The target was small ribosomal subunit protein bS20 from Erysipelothrix sp., with this sequence: MAVIASRKKQVRKNVKKTHHNKHLKSSIRTNVNNFNNAVLANDTELAHQAYKEATKLLDKSVSKNVHNKNFVNRKKSALRKAYNELT

The starting binder was a nanobody (VHH) of 121 residues: QVQLVESGGGLVQAGGSLRLSCAASGFSDSVEGLRWYRQAPGKEREWVAAINFRTSGTYYADSVKGRFTISRDNAKNTVYLQMNSLKPEDTAVYYCNVVEFDDEPGLIQYWGQGTQVTVSA

Backbone model:
């Protein structure tokens, strides 16, 4: 009984964590896409807004163990360089 | 390695039309889209239009909205700029430009050699 109940609790936690991780990854992808579209459209204001949001979500992904720190650092560096070259 | 070749420029009377082509090769997964810029003598280069390769979204400078249309032929790996209702102020060298968002080098830009568009009054 205790083993079965513990297994059910762990399954519910895994499903909730998986759903949260997919939402966070999707939000990062959305904001990186918004940034890239703003660069394509030469829209520095929208590029700045999307850069800030993508960076924030990337940092959050490390604290939530969705992405490792090396991946996030590389992505942030690329976004920063692209933003600096736009302005 | 990305290579870009513009064509389709020429002399046209005001009110006329031209279609520019940008033949592109060497694209990688990091290439997000293609932009058209133009530069008139003595002026700074001006952004004109862009297309996002992943979404097919299109974007236009206010000065050309409703007159210019950017499109892509994936089969020929070619991007077009259809220019209608041309005005003398559209006279410029038109360049296609590709941006690559790479994780390591950041933003890399590739430019074609340009094609001249001249619109006579």
């Amino acid at each position: 009984m205790a083993v079965i109940a513990s297994r059910k609790k762990q399954v519910r936690k895994n499903v909730k964590k998986t759903h949260h991780n997919k939402h966070l990854k999707s939000s990062i992808r959305t904001n990186v896409n918004n940034f890239n579209n703003a660069v394509l459209a030469n829209d520095t204001e929208l590029a700045h807004q999307a850069y800030k949001e993508a960076t924030k979500l990337l940092d959050k992904s490390v604290s939530k163990n969705v992405h490792n720190k090396n991946f996030v650092n590389r992505k942030k560096s690329a976004l920063r360089k692209a933003y600096n070259e736009l302005t | 390695q990305v290579q870009l070749v513009e064509s389709g420029g020429g002399l046209v009377q005001a009110g006329g039309s031209l279609r520019l082509s940008c033949a592109a090769s060497g694209f990688s997964d990091s290439v997000e889209g293609l932009r058209w810029y133009r530069q008139a003598p003595g002026k700074e280069r001006e952004w004109v239009a862009a297309i996002n390769f992943r979404t097919s979204g299109t974007y236009y400078a206010d000065s050309v909205k409703g007159r210019f249309t950017i499109s892509r032929d994936n089969a020929k790996n070619t991007v077009y700029l259809q220019m209608n209702s041309l005005k003398p102020e559209d006279t410029a060298v038109y360049y296609c430009n590709v941006v690559e968002f790479d994780d390591e080098p950041g933003l890399i830009q590739y430019w074609g050699q340009g094609t001249q568009v001249t619109v006579s009054a």

The site was largely helical, and residues are numbered sequentially along each chain, without an antibody scheme. At the outset, the binder's Arg35 (CDR1) and Trp47 (framework) hydrogen-bonded to the target backbone at Val39 and Leu40, respectively, and its Asn52 (CDR2) to target Asn37. Binder Ala50 lay against target Leu40, Tyr59 against Ala41, and Glu32 against Asn36. From CDR3, Phe101 reached target Phe35 and Asn36, and Leu107 reached target Ala82.

No binding measurements enter this account, and every structure and effect is a prediction. Each mutant was compared with the template, meaning the best design up to that point.

## Mutant 1: L107I

L107I left the modelled interaction essentially unchanged. In CDR3, isoleucine rested on target Ala82 just as leucine had, suggesting that this nonpolar contact was indifferent to where the side chain branched. The template stayed as it was.

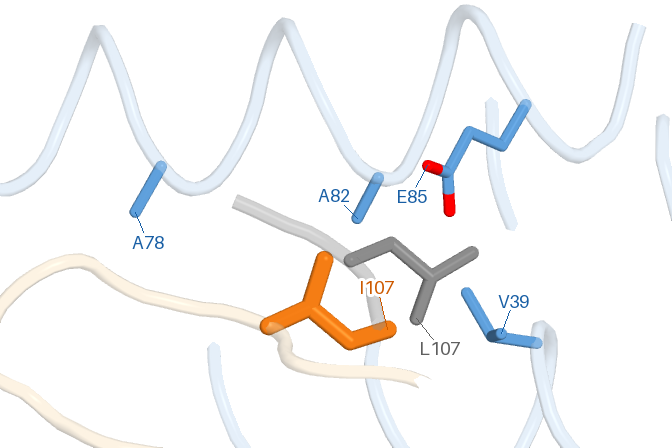
L107I is shown beside target Val39, Ala78, Ala82 and Glu85, with the old side chain gray, the new one orange and target residues blue. In every panel, a dashed line is a polar contact in that particular model; the discussion ignores those that don't recur across predictions.

## Mutant 2: R35E, I51M, R54Y, Y59F

The combination of R35E, I51M, R54Y and Y59F was disfavored by the calculation and dropped. No reliable binding arrangement emerged. In the template's CDR2, Ile51 and Arg54 had only grazed target Leu40 and Asn33, while Tyr59 met Ala41. Binder Arg35 was the likeliest loss, since glutamate cannot donate a hydrogen bond to a backbone carbonyl, but the changes were not separated.

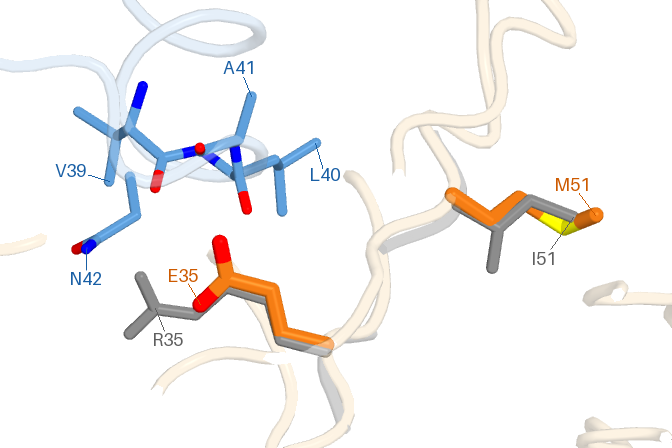
R35E and I51M are laid onto the template's pose, near target Val39, Leu40, Ala41 and Asn42.

## Mutant 3: G33L

With G33L, the modelled interaction got weaker, and the change was discarded. Gly33 in CDR1 had lightly brushed target Leu40, whereas the leucine mutant could not be placed on the target with any certainty. A side chain here may have crowded the interface or denied the loop a conformation open to glycine.

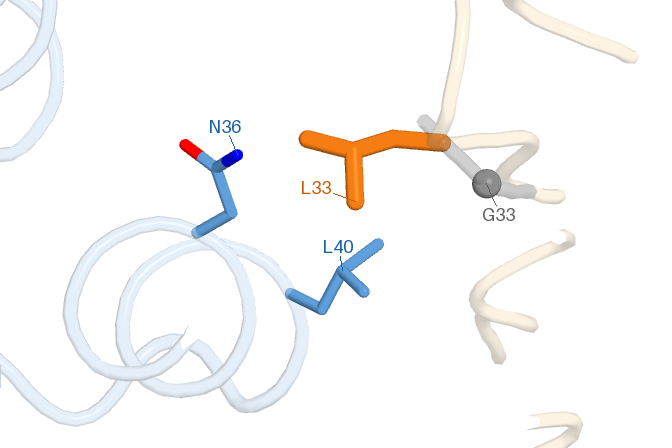
G33L is shown with target Asn36 and Leu40.

## Mutant 4: Y59W

Y59W was strongly favored by the calculation. Tyrosine at this CDR2 position had rested against target Ala41, and tryptophan extended the contact to Asn37 and Leu40. The larger indole ring presumably covered more of the helix face, shielding exposed nonpolar surface from water. This mutant became the template.

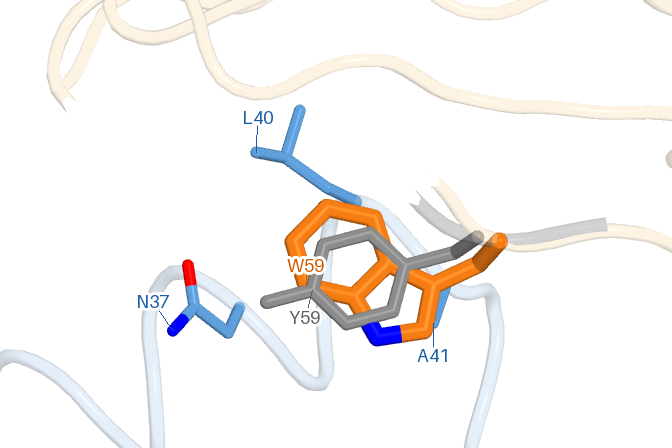
Y59W is shown with target Asn37, Leu40 and Ala41.

## Mutant 5: W59Y, D103E, E104V, P105A

Together, W59Y, D103E, E104V and P105A made no appreciable difference to the calculation. Binder position 59 fell back to touching target Ala41. In CDR3, Glu103 preserved the salt bridge from Asp103 to target Lys75, and Ala105, like the proline, only skimmed Lys81. Val104 formed a backbone hydrogen bond to target Lys81, where Glu104 had held no lasting contact. Since tryptophan had been worth so much, the loop changes as a group probably offset its removal. The template was retained.

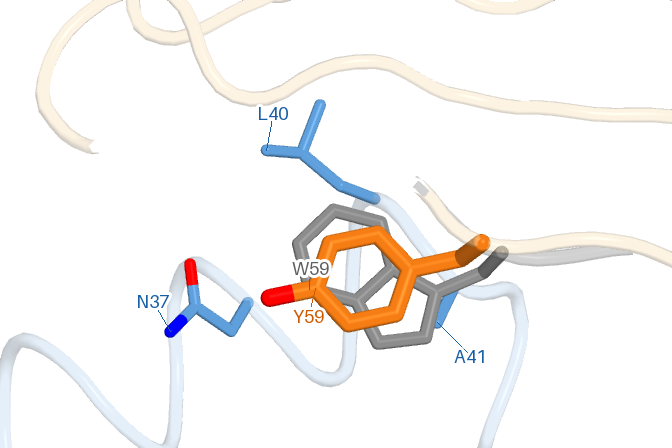
W59Y is shown with target Asn37, Leu40 and Ala41.

## Mutant 6: E32S

The calculation was indifferent to E32S, which was not adopted. In this template, Glu32 of CDR1 only grazed target Asn36 and Leu40, and the shorter serine made no persistent contact. Binder Phe101 meanwhile exchanged target Ala82 for Leu40. The glutamate seemed to contribute little here.

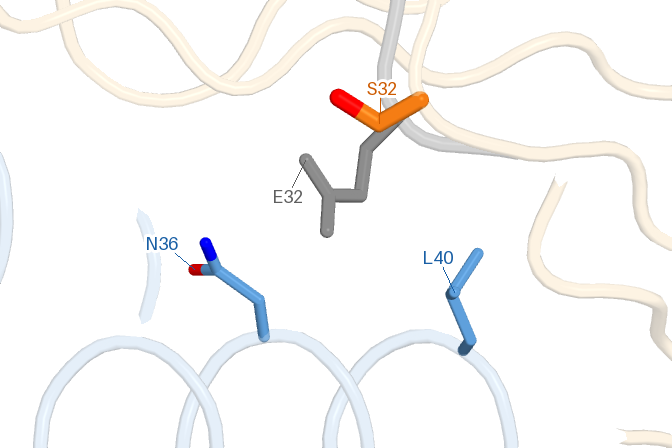
E32S is shown with target Asn36 and Leu40.

## Mutant 7: G33P, R35K, A50G, I51P

G33P, R35K, A50G and I51P together made the modelled interaction much weaker and were abandoned. All of these binder positions had bordered target Leu40, with Arg35 also bonded to the Val39 backbone, and the mutant had no dependable pose. Prolines restrict the backbone and glycine removes the methyl group of Ala50, so the surface holding the target leucine may have been distorted. No single change could be blamed.

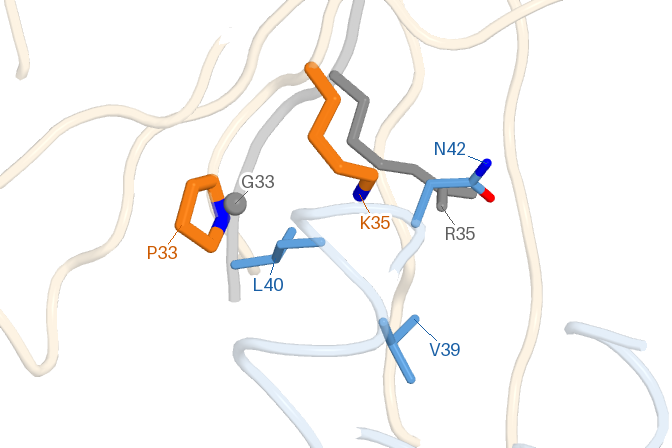
R35K and G33P are laid onto the template's pose, near target Val39, Leu40 and Asn42.

## Mutant 8: S28N

S28N was neither favored nor disfavored. Serine and asparagine at this CDR1 position both lacked sustained contact with the target, consistent with an exchange of small polar residues outside the interface. The template kept its serine.

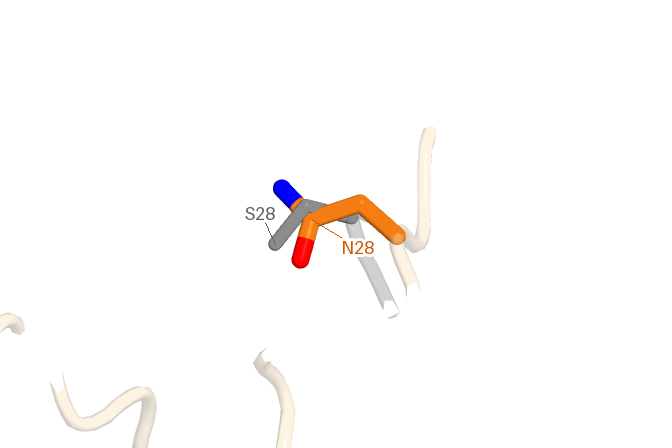
S28N is shown, with no target residue close enough to be drawn.

## Mutant 9: G33Y, L107F

The pair G33Y and L107F was heavily disfavored and was not carried forward. Binder Gly33 had sat at the edge of target Leu40, and Leu107 had by now spread over target Val39, Ala82 and Glu85. With both aromatic rings present, the calculation found no convincing complex. The earlier result with leucine at binder position 33 made tyrosine the stronger suspect, although Phe107 was not tested alone.

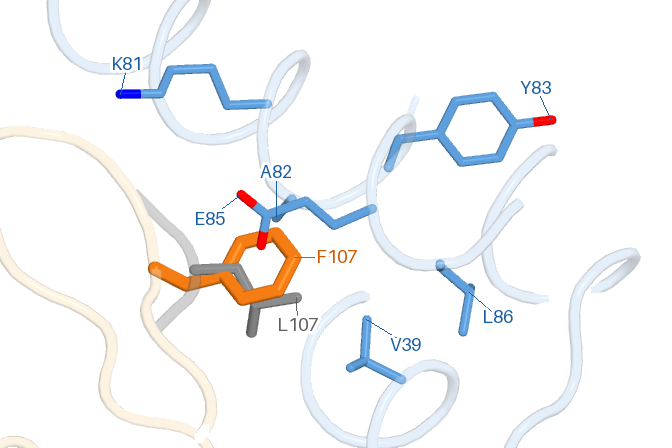
L107F is laid onto the template's pose, among target Val39, Lys81, Ala82, Tyr83, Glu85 and Leu86.

## Mutant 10: F101L, D102G

With F101L and D102G, the modelled interaction got stronger, and the mutant became the template. In CDR3, Leu101 kept the phenylalanine's contact with target Asn36 but gave up Val39 and Ala82. Gly102, like the aspartate, hardly reached target Ala78, while binder Glu32 settled against target Leu40. These contacts did not readily explain the gain. Glycine may have let the loop relax, but neither change was isolated.

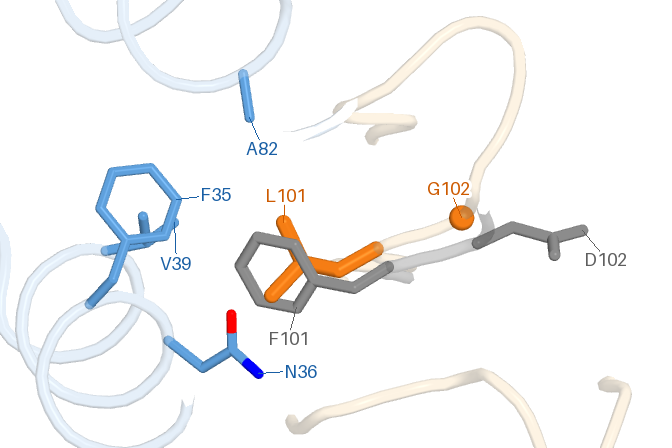
F101L and D102G are shown with target Phe35, Asn36, Val39 and Ala82.

## Mutant 11: E32K

The calculation disfavored E32K, so the glutamate stayed. Binder Glu32 had been resting on target Asn36 and Leu40, which lysine merely brushed. The hydrogen bond from binder Arg54 to target Asn33 also disappeared, as did the contact of binder Val99 with target Leu40. Since serine had been tolerated earlier, the cost probably came less from losing the acid than from bringing a long, positive side chain toward a basic target.

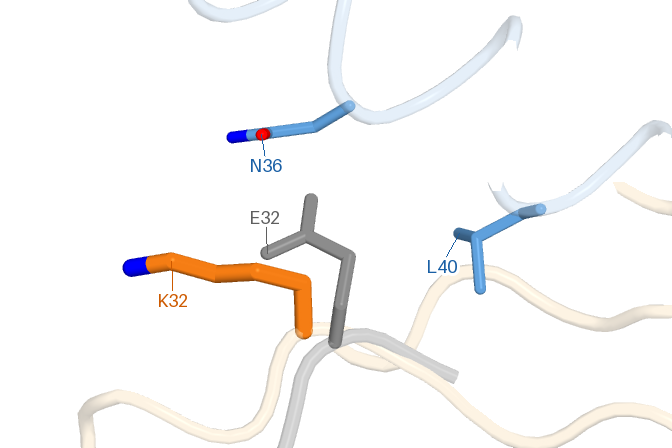
E32K is shown with target Asn36 and Leu40.

## Mutant 12: R35K

On its own, R35K made the modelled interaction far weaker and was rejected. Lysine still hydrogen-bonded to the target's Val39 backbone and touched Leu40, now lying against Val39 as well. Elsewhere, binder Gln109 gained a hydrogen bond to target Glu85, but binder Glu32 left target Leu40 and binder Arg54 lost its bond to target Asn33. These shifts only partly explained so large a penalty. Positive charge alone was evidently insufficient, and arginine's flat guanidinium group, with its several donors, may have set the geometry more precisely.

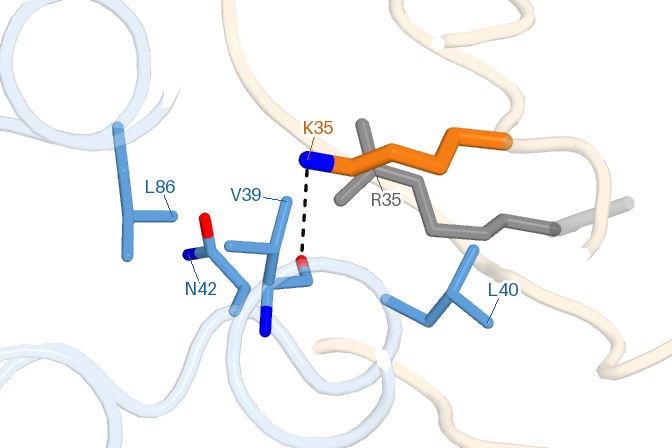
R35K is shown with target Val39, Leu40, Asn42 and Leu86.

## Mutant 13: G102W

G102W was disfavored by the calculation. Where binder Gly102 had skimmed target Ala78, tryptophan made only glancing contact with target Val32, Asn36 and Lys75. A new backbone hydrogen bond between binder Leu107 and target Glu85 did not compensate. The ring apparently found no surface to settle on, and the template kept its glycine.

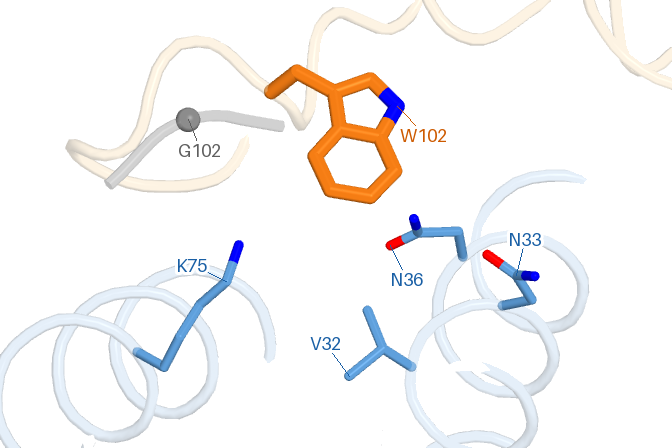
G102W is shown with target Val32, Asn33, Asn36 and Lys75.

## Mutant 14: R35N

The modelled interaction became much weaker with R35N, which was set aside. No trustworthy pose remained to replace the contacts of binder Arg35 with target Val39 and Leu40. Asparagine can donate hydrogen bonds but was probably too short to reach the target backbone. Taken with the lysine result, this suggested a need for both arginine's reach and its head group.

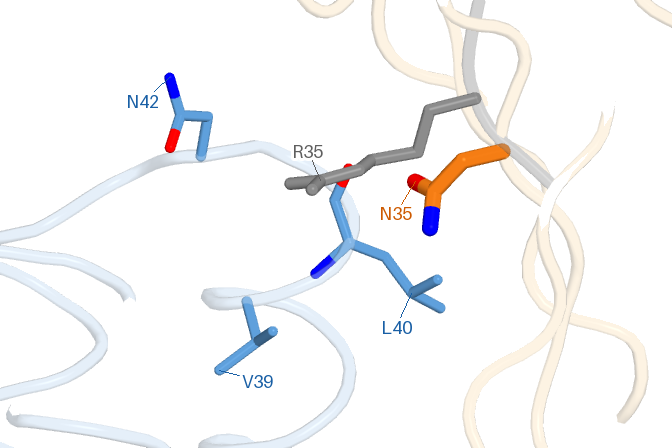
R35N is shown with target Val39, Leu40 and Asn42.

## Mutant 15: L101F, G102D, E104V, P105A

The calculation favored the set L101F, G102D, E104V and P105A, which became the template. Restored binder Phe101 covered target Phe35, Val39 and Ala82 in addition to Asn36, and Val104 again made the backbone hydrogen bond to target Lys81 that Glu104 lacked. Binder Asp102 and Ala105, like their predecessors, stayed marginal to target Ala78 and Lys81. Binder Leu107 gained target Val39, while binder Glu32 lost Leu40.

This design differed from mutant 4 only by E104V and P105A, so that pair appeared beneficial, although their shares were unresolved. Removing proline's constraint may have helped the loop present its backbone to the target.

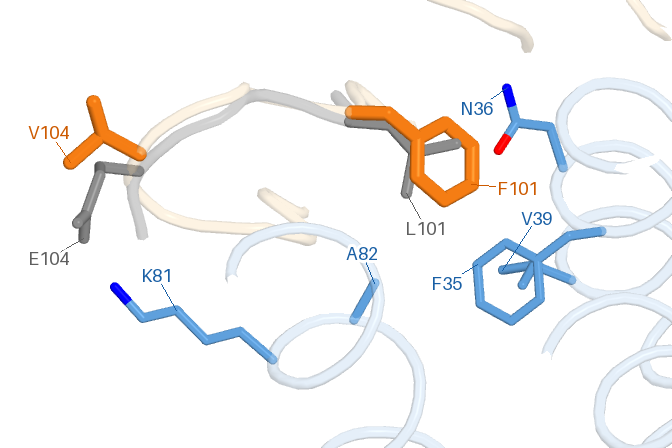
L101F and E104V are shown with target Phe35, Asn36, Val39, Lys81 and Ala82.

## Mutant 16: E32D, F101L, D103Y, Q109E

Combining E32D, F101L, D103Y and Q109E greatly weakened the modelled interaction, and none was kept. Binder Asp32 and Leu101 made only faint contacts in place of the firmer ones around target Asn36. Tyr103 lay against target Lys75 but could not replace the aspartate's salt bridge, and Glu109 brought a negative charge close to target Glu85. The hydrogen bonds from binder Arg54 and Val104 were lost too. Poorer charge pairing was a plausible cause, especially as Leu101 had been acceptable in another loop context.

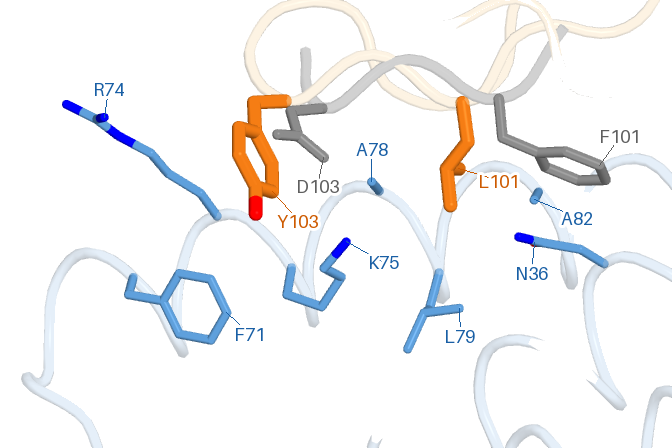
F101L and D103Y are shown with target Asn36, Phe71, Arg74, Lys75, Ala78, Leu79 and Ala82.

## Mutant 17: L107Y

L107Y left the modelled interaction about as strong as before. Compared with leucine, tyrosine gave up target Val39, kept Ala82 and Glu85, reached Ala78 and Lys81, and hydrogen-bonded to Glu85. Binder Gln109 also bonded to target Glu85, and the binder's Asp103 made a backbone hydrogen bond to target Arg74, but the bond from Val104 to target Lys81 vanished. Gains and losses seemed to cancel, and the template kept leucine.

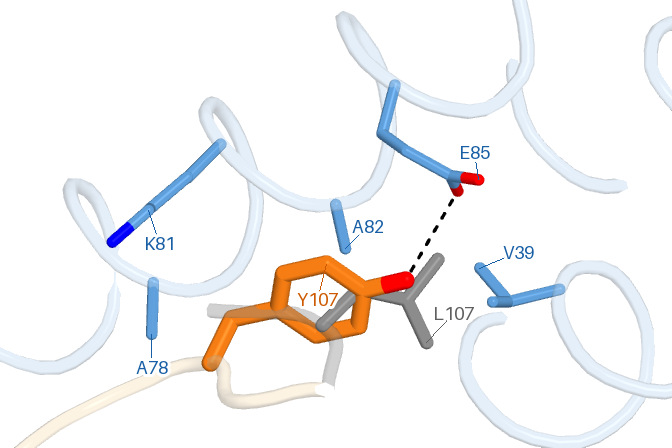
L107Y is shown with target Val39, Ala78, Lys81, Ala82 and Glu85.

## Mutant 18: L34H, R35Y, V99Y, F101D

L34H, R35Y, V99Y and F101D were together strongly disfavored and were not retained. The binder adopted a different pose. Its Tyr35 hydrogen-bonded to target Asn33 and Asn37 instead of the Val39 backbone, Tyr99 left target Leu40 to bond with Asn36, and His34 lost the leucine's slight touch on Leu40. Binder Asp101 traded the phenylalanine's largely nonpolar patch for contact with target Arg29 and a salt bridge to Lys75. The new polar contacts apparently could not repay the loss of the original fit.

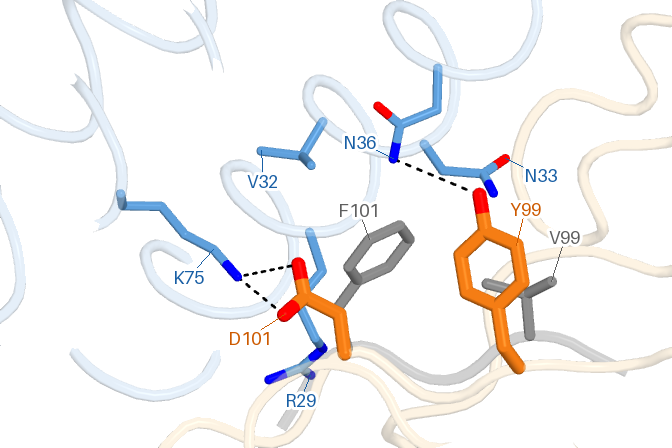
F101D and V99Y are shown with the template laid onto the new pose, near target Arg29, Val32, Asn33, Asn36 and Lys75.

## The resulting design

The best design was mutant 15, carrying Y59W, E104V and P105A. Its modelled interaction was much stronger than that of the starting binder, and its interface was predicted with confidence.

Its sequence was: QVQLVESGGGLVQAGGSLRLSCAASGFSDSVEGLRWYRQAPGKEREWVAAINFRTSGTWYADSVKGRFTISRDNAKNTVYLQMNSLKPEDTAVYYCNVVEFDDVAGLIQYWGQGTQVTVSA

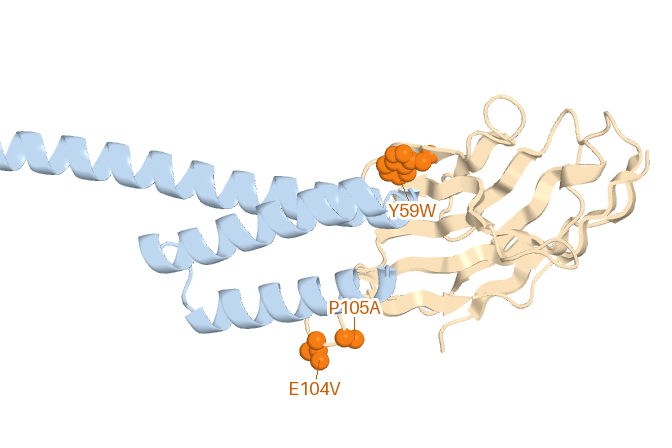
The whole final complex is shown with the target pale blue, the binder pale orange and the side chains that differ from the start as orange spheres.

## What the target preferred

The predictions favored a binder that enclosed target Leu40 and hydrogen-bonded to the neighboring backbone. Binder Arg35 and Trp47 supplied those bonds, with Ala50, Asn52 and Val99 completing the surround, and Asn52 and Arg54 bonding to target Asn37 and Asn33. The clearest preferences were for arginine at binder position 35, where even lysine was costly, and for the broad ring of tryptophan at 59.

In CDR3, the predictions favored a hydrophobic residue at 101 near target Asn36, an acid at 103 facing target Lys75, and Val104 with Ala105, accompanied by a backbone hydrogen bond to target Lys81. Position 107 accepted leucine, isoleucine or tyrosine over target Ala82.

The changes to avoid, according to the calculation, were replacing binder Arg35 or Gly33, placing lysine at 32, and placing tryptophan at 102. An acid at binder position 109, close to target Glu85, was also suspect, though it was seen only in combination.